# Design review: a nanobody against an Anaerobiospirillum HMA2 domain-containing protein

Target, the HMA2 domain-containing protein (possibly a single domain of it): MSLLKSLIPAKTKANYIVSQVEVASLIPGRLRVICKALKTDADLRRQVEEQLQSVGAISSYKINDITGSVLIHYETEKVSKDKFLTELLLLAHEKLHKARA

Starting nanobody: QVQLVESGGGSVQAGGSLRLSCAASGSTGSIVPTGWYRQAPGKQRELVAAISSSSSTNYADFVKGRFTISRDNAKNTVYLQMNSLKPEDTAVYYCKAFVEPKRSSSSVEAYWGQGTQVTVSS

Predicted starting complex, target first:
């Protein structure tokens, strides 16, 4: 029985995820990241989908196995109610702007 | 075309039990019901319980062991067993599902049911 998912702090989980991806774009309501491991790792794809599906503010997503692209649409007014998504978006924003600075 | 049909709502006295069901139908894609949310008048919709494809569960703090989420994969149905109900549990309960498209290049989209009313009287 795996219960560890609920024990991992949202900030720690978000930090790990952002460290594993390139942030391709971020605008209000839409995040695109590139994770090349998704091209070859079916178990990782399953884990990513489970994580995305657990987030109430996410309205749709698309995973491209050929390129490793993950496109995420979310409801901006609901972000503050989800600690994981809040941290993920903050870290993604920082990473994107750091890459441009 | 995807429909999520909630059932099992109704009125019950405090301390009573209800079992909600959410069945997905009408879709040509794969459907994964993932959880239950509720919305009381004048409040924002909030998570009650979620269940992953591996049957890992996650509950809101206010549940405190009173509710149990489960899934029947053969029926594409998710259940919420609600015990020890309190007047504070009065709300419209919604289920959420993600529908995988037949084409892998299309987005996986979230769908919500129409809601089922739960009323708990003191």
């Amino acid at each position: 029985m795996s219960l560890l998912k609920s024990l991992i702090p949202a900030k720690t989980k978000a930090n790990y995820i952002v460290s594993q991806v390139e942030v391709a774009s971020l605008i209000p309501g839409r995040l695109r990241v590139i994770c090349k491991a998704l091209k070859t790792d079916a178990d990782l794809r399953r884990q990513v989908e489970e994580q995305l599906q657990s987030v109430g503010a996410i309205s749709s997503y698309k995973i491209n196995d050929i390129t490793g692209s993950v496109l995420i649409h979310y409801e901006t007014e609901k972000v503050s109610k989800d600690k994981f998504l809040t941290e993920l978006l903050l870290l993604a924003h920082e990473k994107l702007h750091k890459a441009r600075a | 075309q995807v429909q999520l049909v909630e059932s099992g709502g109704g009125s019950v006295q405090a301390g009573g039990s209800l079992r909600l069901s959410c069945a997905a139908s009408g879709s040509t894609g794969s459907i994964v019901p993932t959880g239950w949310y509720r919305q009381a008048p004048g409040k924002q919709r909030e998570l009650v319980a979620a269940i992953s494809s591996s049957s890992s569960t996650n509950y809101a703090d206010f549940v405190k062991g009173r509710f149990t989420i489960s899934r029947d994969n053969a029926k594409n149905t998710v259940y919420l067993q609600m015990n020890s109900l309190k007047p504070e549990d009065t709300a419209v309960y919604y289920c959420k599902a993600f529908v995988e498209p037949k084409r892998s290049s299309s987005s996986v989209e979230a769908y919500w049911g129409q809601g089922t009313q739960v009323t708990v009287s003191s």

The site comprised a helix bearing target E49, Q53 and S54, a loop from V55 to I58, and a strand from S59 to I63. Binder CDR3 ran along that strand, with V108 and A110 pairing backbone to backbone with target Y61 and S59. Binder K96 hydrogen-bonded to the loop backbone, and binder F98 rested against target Q53 and Y61.

All structures and binding outcomes here were computed, not measured. Numbering is sequential along each chain, with no antibody scheme applied. Substitutions are always in the binder, and "the parent sequence" means the best design at that point.

## CDR3 along the target strand

V32D+F98Y+A110V was predicted to come out far behind the parent sequence. It gave no reliable pose, so its new contacts were unknown. A hydroxyl at binder 98 or a branched side chain beside target S59 may have fitted poorly, but the substitutions were not separated.

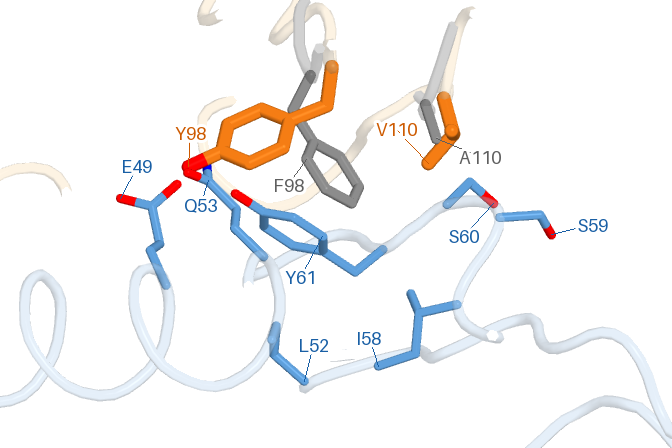
F98Y and A110V laid onto the parent's pose near target Q53, S59 and Y61, with old side chains gray, new ones orange and target residues blue. Only one of the repeated predictions is pictured each time, with dashes for its possible hydrogen bonds; the text follows the consensus of the predictions, so the two can differ.

With F98T+S107K+V108W, modelled binding dropped sharply, and no dependable complex emerged. Binder F98 and V108 had both leaned on target Y61. Shrinking one while greatly enlarging the other plausibly spoiled that packing.

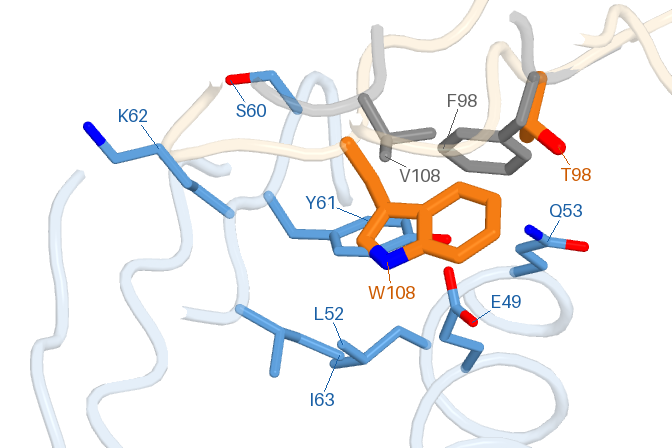
V108W and F98T laid onto the parent's pose near target Q53 and Y61.

F98M+S105G+S107E appeared detrimental to predicted binding, and its pose was uncertain. Binder S105 had hydrogen-bonded to target K62 through the backbone, while S107 only grazed the strand. Glycine may have loosened the loop, though no single substitution could be blamed.

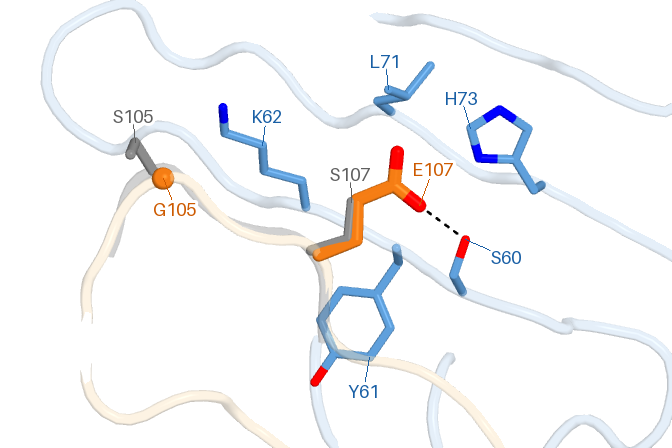
S107E and S105G beside target S60, Y61 and K62.

## Around target E49 and Y61

The E100R mutant was predicted to bind more avidly than the parent sequence. Binder E100 had placed a negative charge near target E49, whereas arginine formed a salt bridge with it. Turning repulsion into attraction was the likely cause, and E100R was carried forward.

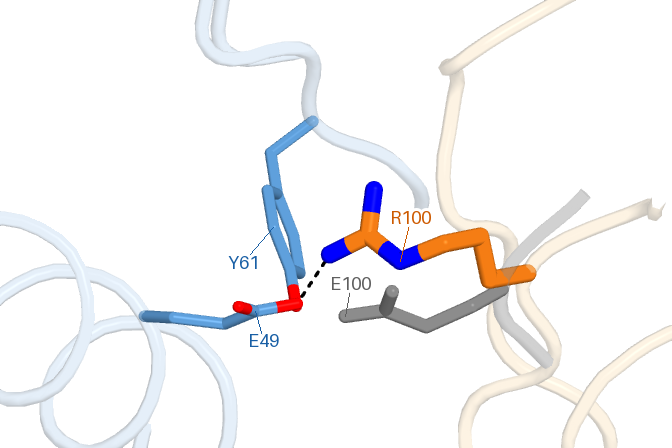
E100R with target E49 and Y61.

V32T+R100W+V108L produced much looser computed binding, with no settled pose. Tryptophan could not replace the salt bridge to target E49, and leucine changed the shape presented to target Y61. Either could have contributed.

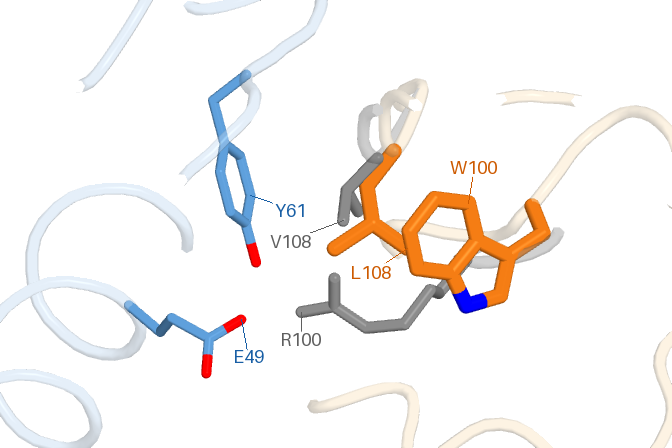
V108L and R100W with target E49 and Y61.

The model estimated that V108S alone greatly diminished binding, leaving no credible pose. Serine could in principle make the same backbone bonds to target Y61, which implicated the side chain. Valine is nonpolar and favors an extended strand, so it probably supported both the packing and the pairing.

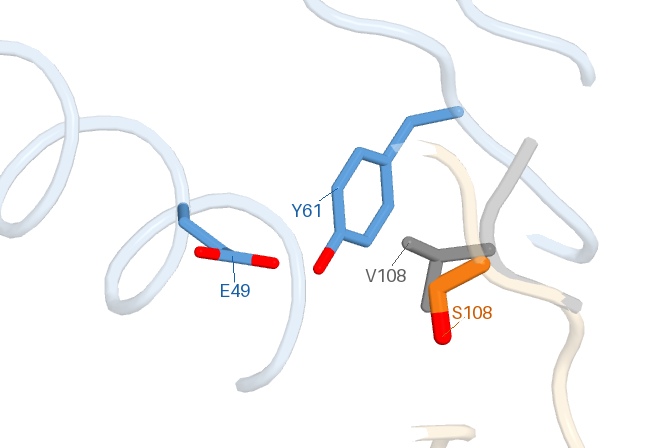
V108S with target E49 and Y61.

## The helix face and neighboring CDR3 positions

S53Q+S107P+A110L was expected to come out about level with the parent sequence and was not kept. Binder residue 53 switched its hydrogen bond from target E50 to target Q53. Binder P107 still only brushed the strand, and L110 preserved both pairing and packing with target S59. Binder T34, Y37 and Q44 lost their contacts with target Q53, G56 and K81, respectively, so gains and losses may have cancelled.

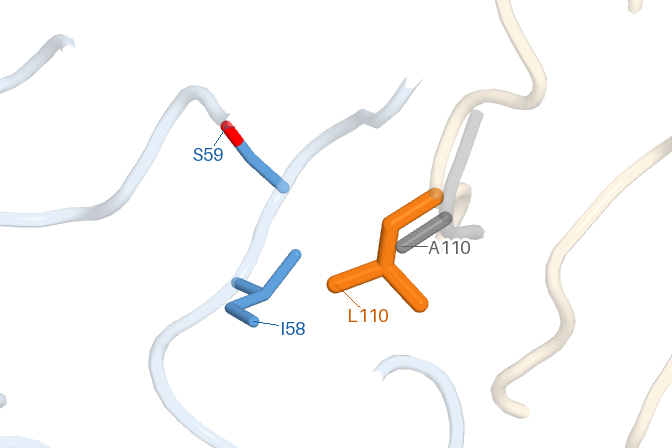
A110L beside target I58 and S59.

With P33Y+N58D+F98M, modelled binding rose, and this mutant became the parent sequence. Binder P33 had made no steady contact, but tyrosine lay against target Q53 and S54. Binder M98 kept the packing on target Q53 and Y61, and D58 lost a marginal contact with target S6.

Elsewhere, binder V32 settled against target Q53, while binder S106 packed on target K62 and paired with the backbone of I63. Binder T34 left target Q53, and binder S52 and S54 left target E50. Better helix coverage and longer strand pairing could explain the gain, but no substitution was isolated.

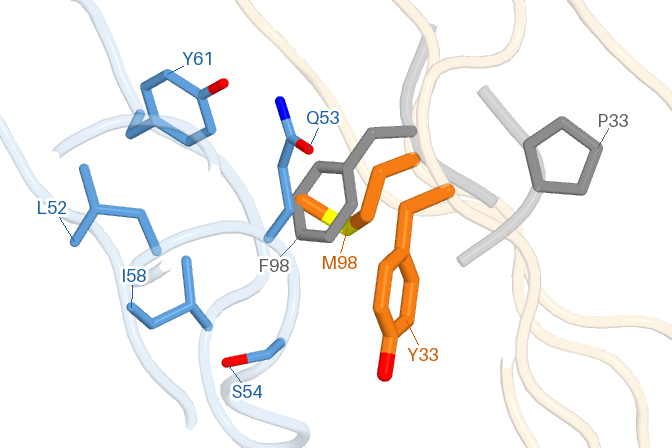
F98M and P33Y with target Q53, S54 and Y61.

V32F+R100P+V108N appeared strongly detrimental to predicted binding and yielded no trustworthy pose. Proline removed the charge facing target E49, and phenylalanine added bulk near target Q53. Asparagine put a polar group beside target Y61, as serine had earlier.

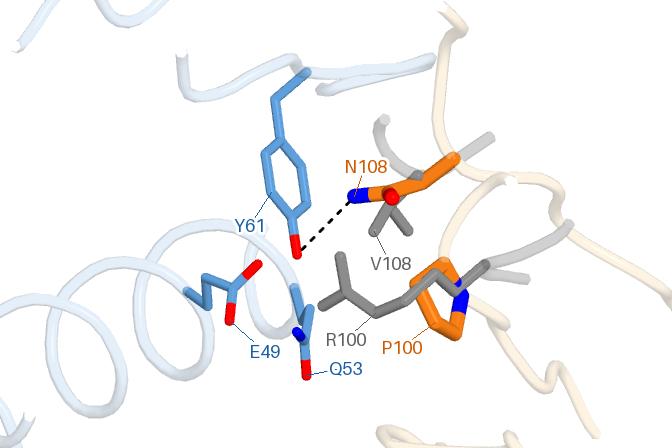
V108N and R100P with target E49, Q53 and Y61.

## The paired strand and the target loop

The S106L+V108Y+A110L mutant was predicted to bind far less avidly than the parent sequence, and it could not be placed with confidence. It enlarged the side chains paired with target I63, Y61 and S59. L110 had been tolerated before, making binder positions 106 and 108 the likelier sources of trouble.

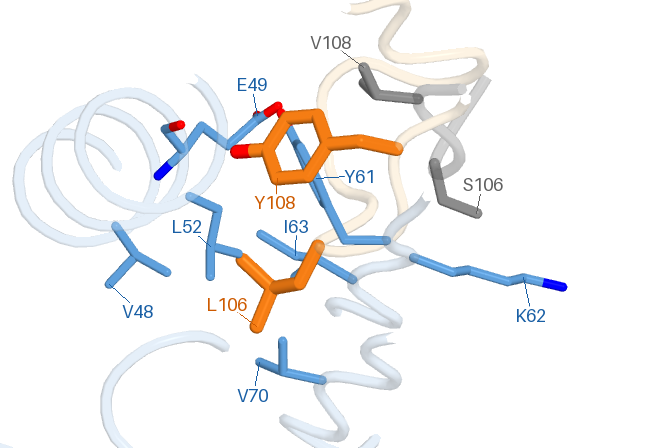
V108Y and S106L laid onto the parent's pose near target Y61, K62 and I63.

K96Y+S106G+A110L produced much looser modelled binding, without a stable pose. Binder K96 had hydrogen-bonded to the backbone of target G56 and I58. A lysine ammonium group can serve several carbonyls at once, which tyrosine cannot readily do. Glycine may also have weakened the pairing with target I63.

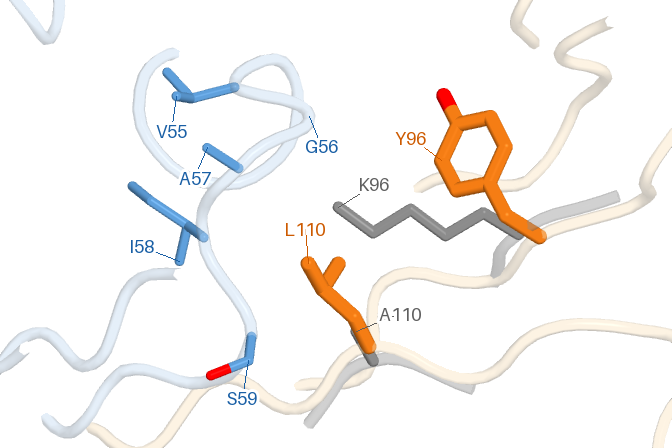
K96Y and A110L laid onto the parent's pose near target G56, I58 and S59.

The model estimated that K96L+S106D+S107L greatly diminished binding, again with no reliable pose. Leucine at binder 96 had no side-chain donor for the target loop. Aspartate at binder 106 might have attracted target K62, but it is a poor strand former, and no benefit was evident in this combination.

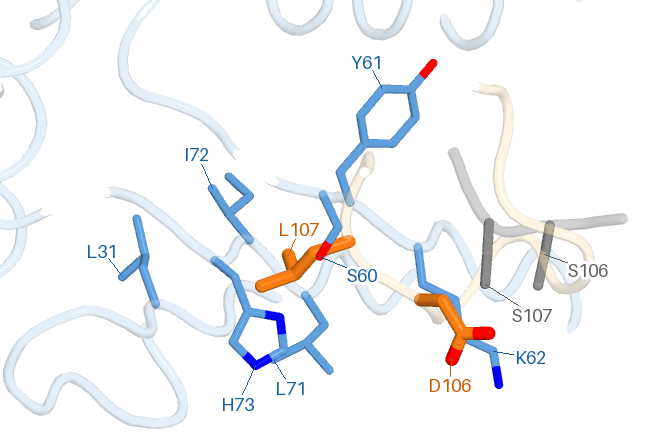
S107L and S106D laid onto the parent's pose near target S60, Y61 and K62.

## Target Q53 and the strand edge

V32Q+Y33R+S106T was predicted to come out about level with the parent sequence, which was retained. Binder Q32 still packed on target Q53, and binder R33 on target Q53 and S54, suggesting that a long side chain could stand in for the ring. Binder T106, a conservative replacement, kept the contacts with target K62 and I63.

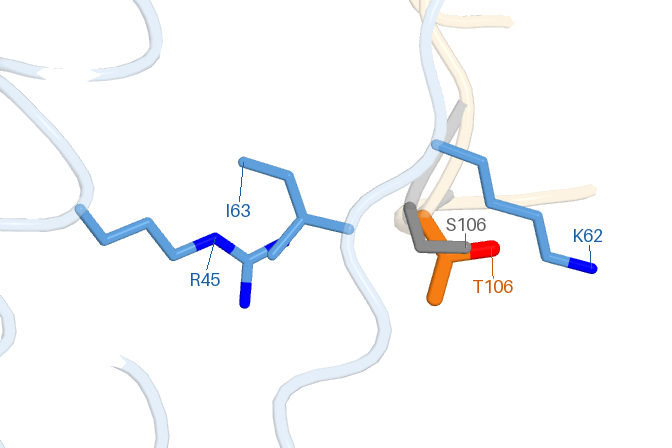
S106T beside target K62 and I63.

With M98Y+R100K+V108L, modelled binding fell steeply and the pose became uncertain. Lysine preserved the positive charge for target E49, so suspicion fell more on the residues packing against target Y61. Both Y98 and L108 had featured in earlier poor mutants, though never alone.

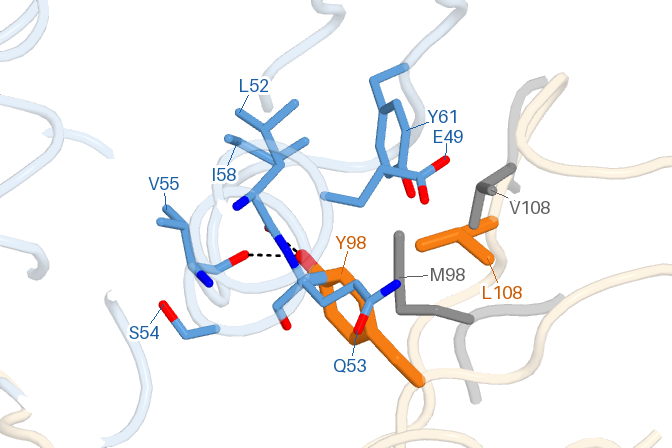
M98Y and V108L with target Q53 and Y61.

Y33V+E109M+A110K appeared highly detrimental to predicted binding, and no convincing complex formed. Valine may have been too short to cover target Q53 and S54 as tyrosine and arginine had. Binder E109 had only skimmed target S59 and S60, while K110 brought a long, charged side chain to the strand pairing. Their shares in the loss were unresolved.

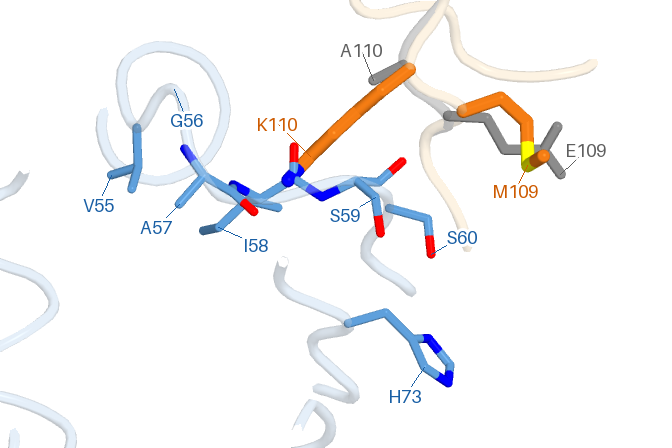
A110K and E109M laid onto the parent's pose near target I58, S59 and S60.

The V32E+S54R+A110G mutant was predicted to bind more avidly than the parent sequence and replaced it. Binder E32 touched target Q53 only lightly, where valine had packed. Binder R54 approached the like-charged target R46, where serine had made no steady contact. Binder G110 kept the backbone bond to target S59 but gave up the packing. These contacts did not explain the improvement.

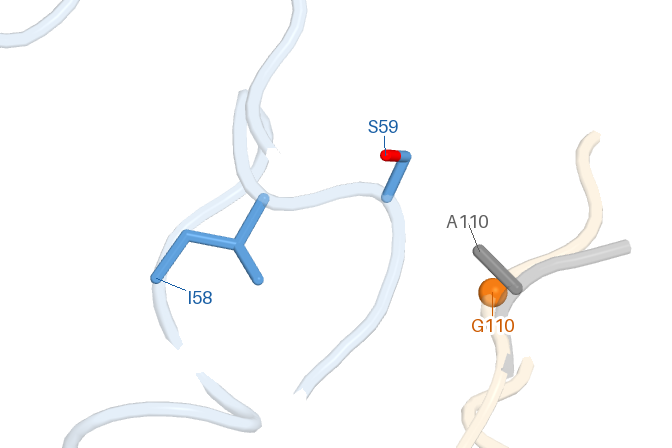
A110G beside target I58 and S59.

## The whole interface

The best design carried V32E+P33Y+S54R+N58D+F98M+E100R+A110G. It was predicted to bind far better than the starting nanobody, with a confidently modelled interface.

Final sequence: QVQLVESGGGSVQAGGSLRLSCAASGSTGSIEYTGWYRQAPGKQRELVAAISSRSSTDYADFVKGRFTISRDNAKNTVYLQMNSLKPEDTAVYYCKAMVRPKRSSSSVEGYWGQGTQVTVSS

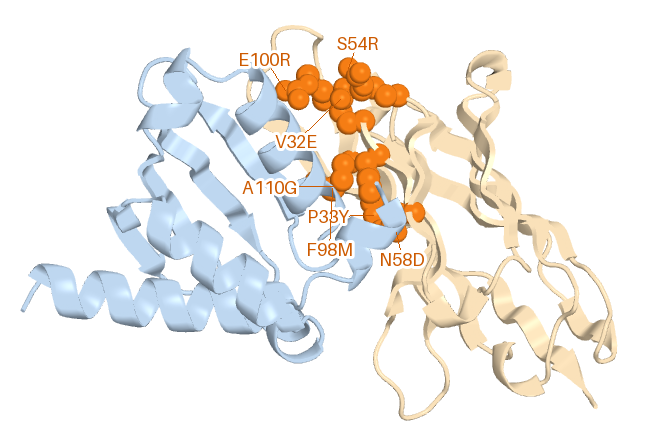
The final complex, with the target pale blue, the binder pale orange and the side chains that differ from the start shown as orange spheres.

The predictions favored a CDR3 paired with the target strand, with binder 106, 108 and 110 opposite target I63, Y61 and S59. Valine at 108 looked especially important, since every mutant replacing it fared far worse, although only serine was tested alone. Serine or threonine suited 106. Position 110 accepted glycine, alanine and, in one background, leucine, consistent with a mainly backbone role.

The clearest single gain came from arginine at binder 100, facing target E49. The predictions also favored lysine at 96 for the target loop backbone, methionine or phenylalanine at 98 against target Q53 and Y61, and tyrosine or arginine at 33 over target Q53 and S54. Framework Y37 and Q44 added packing on target G56 and K81.

They argued against an acidic residue at binder 100 and against replacing V108. Losing K96 or placing tyrosine at 98 also looked unfavorable, on evidence from combined substitutions only. Binder R45 and R54 remained close to the like-charged target K78 and R46, and whether relieving those pairings would improve predicted binding was left open.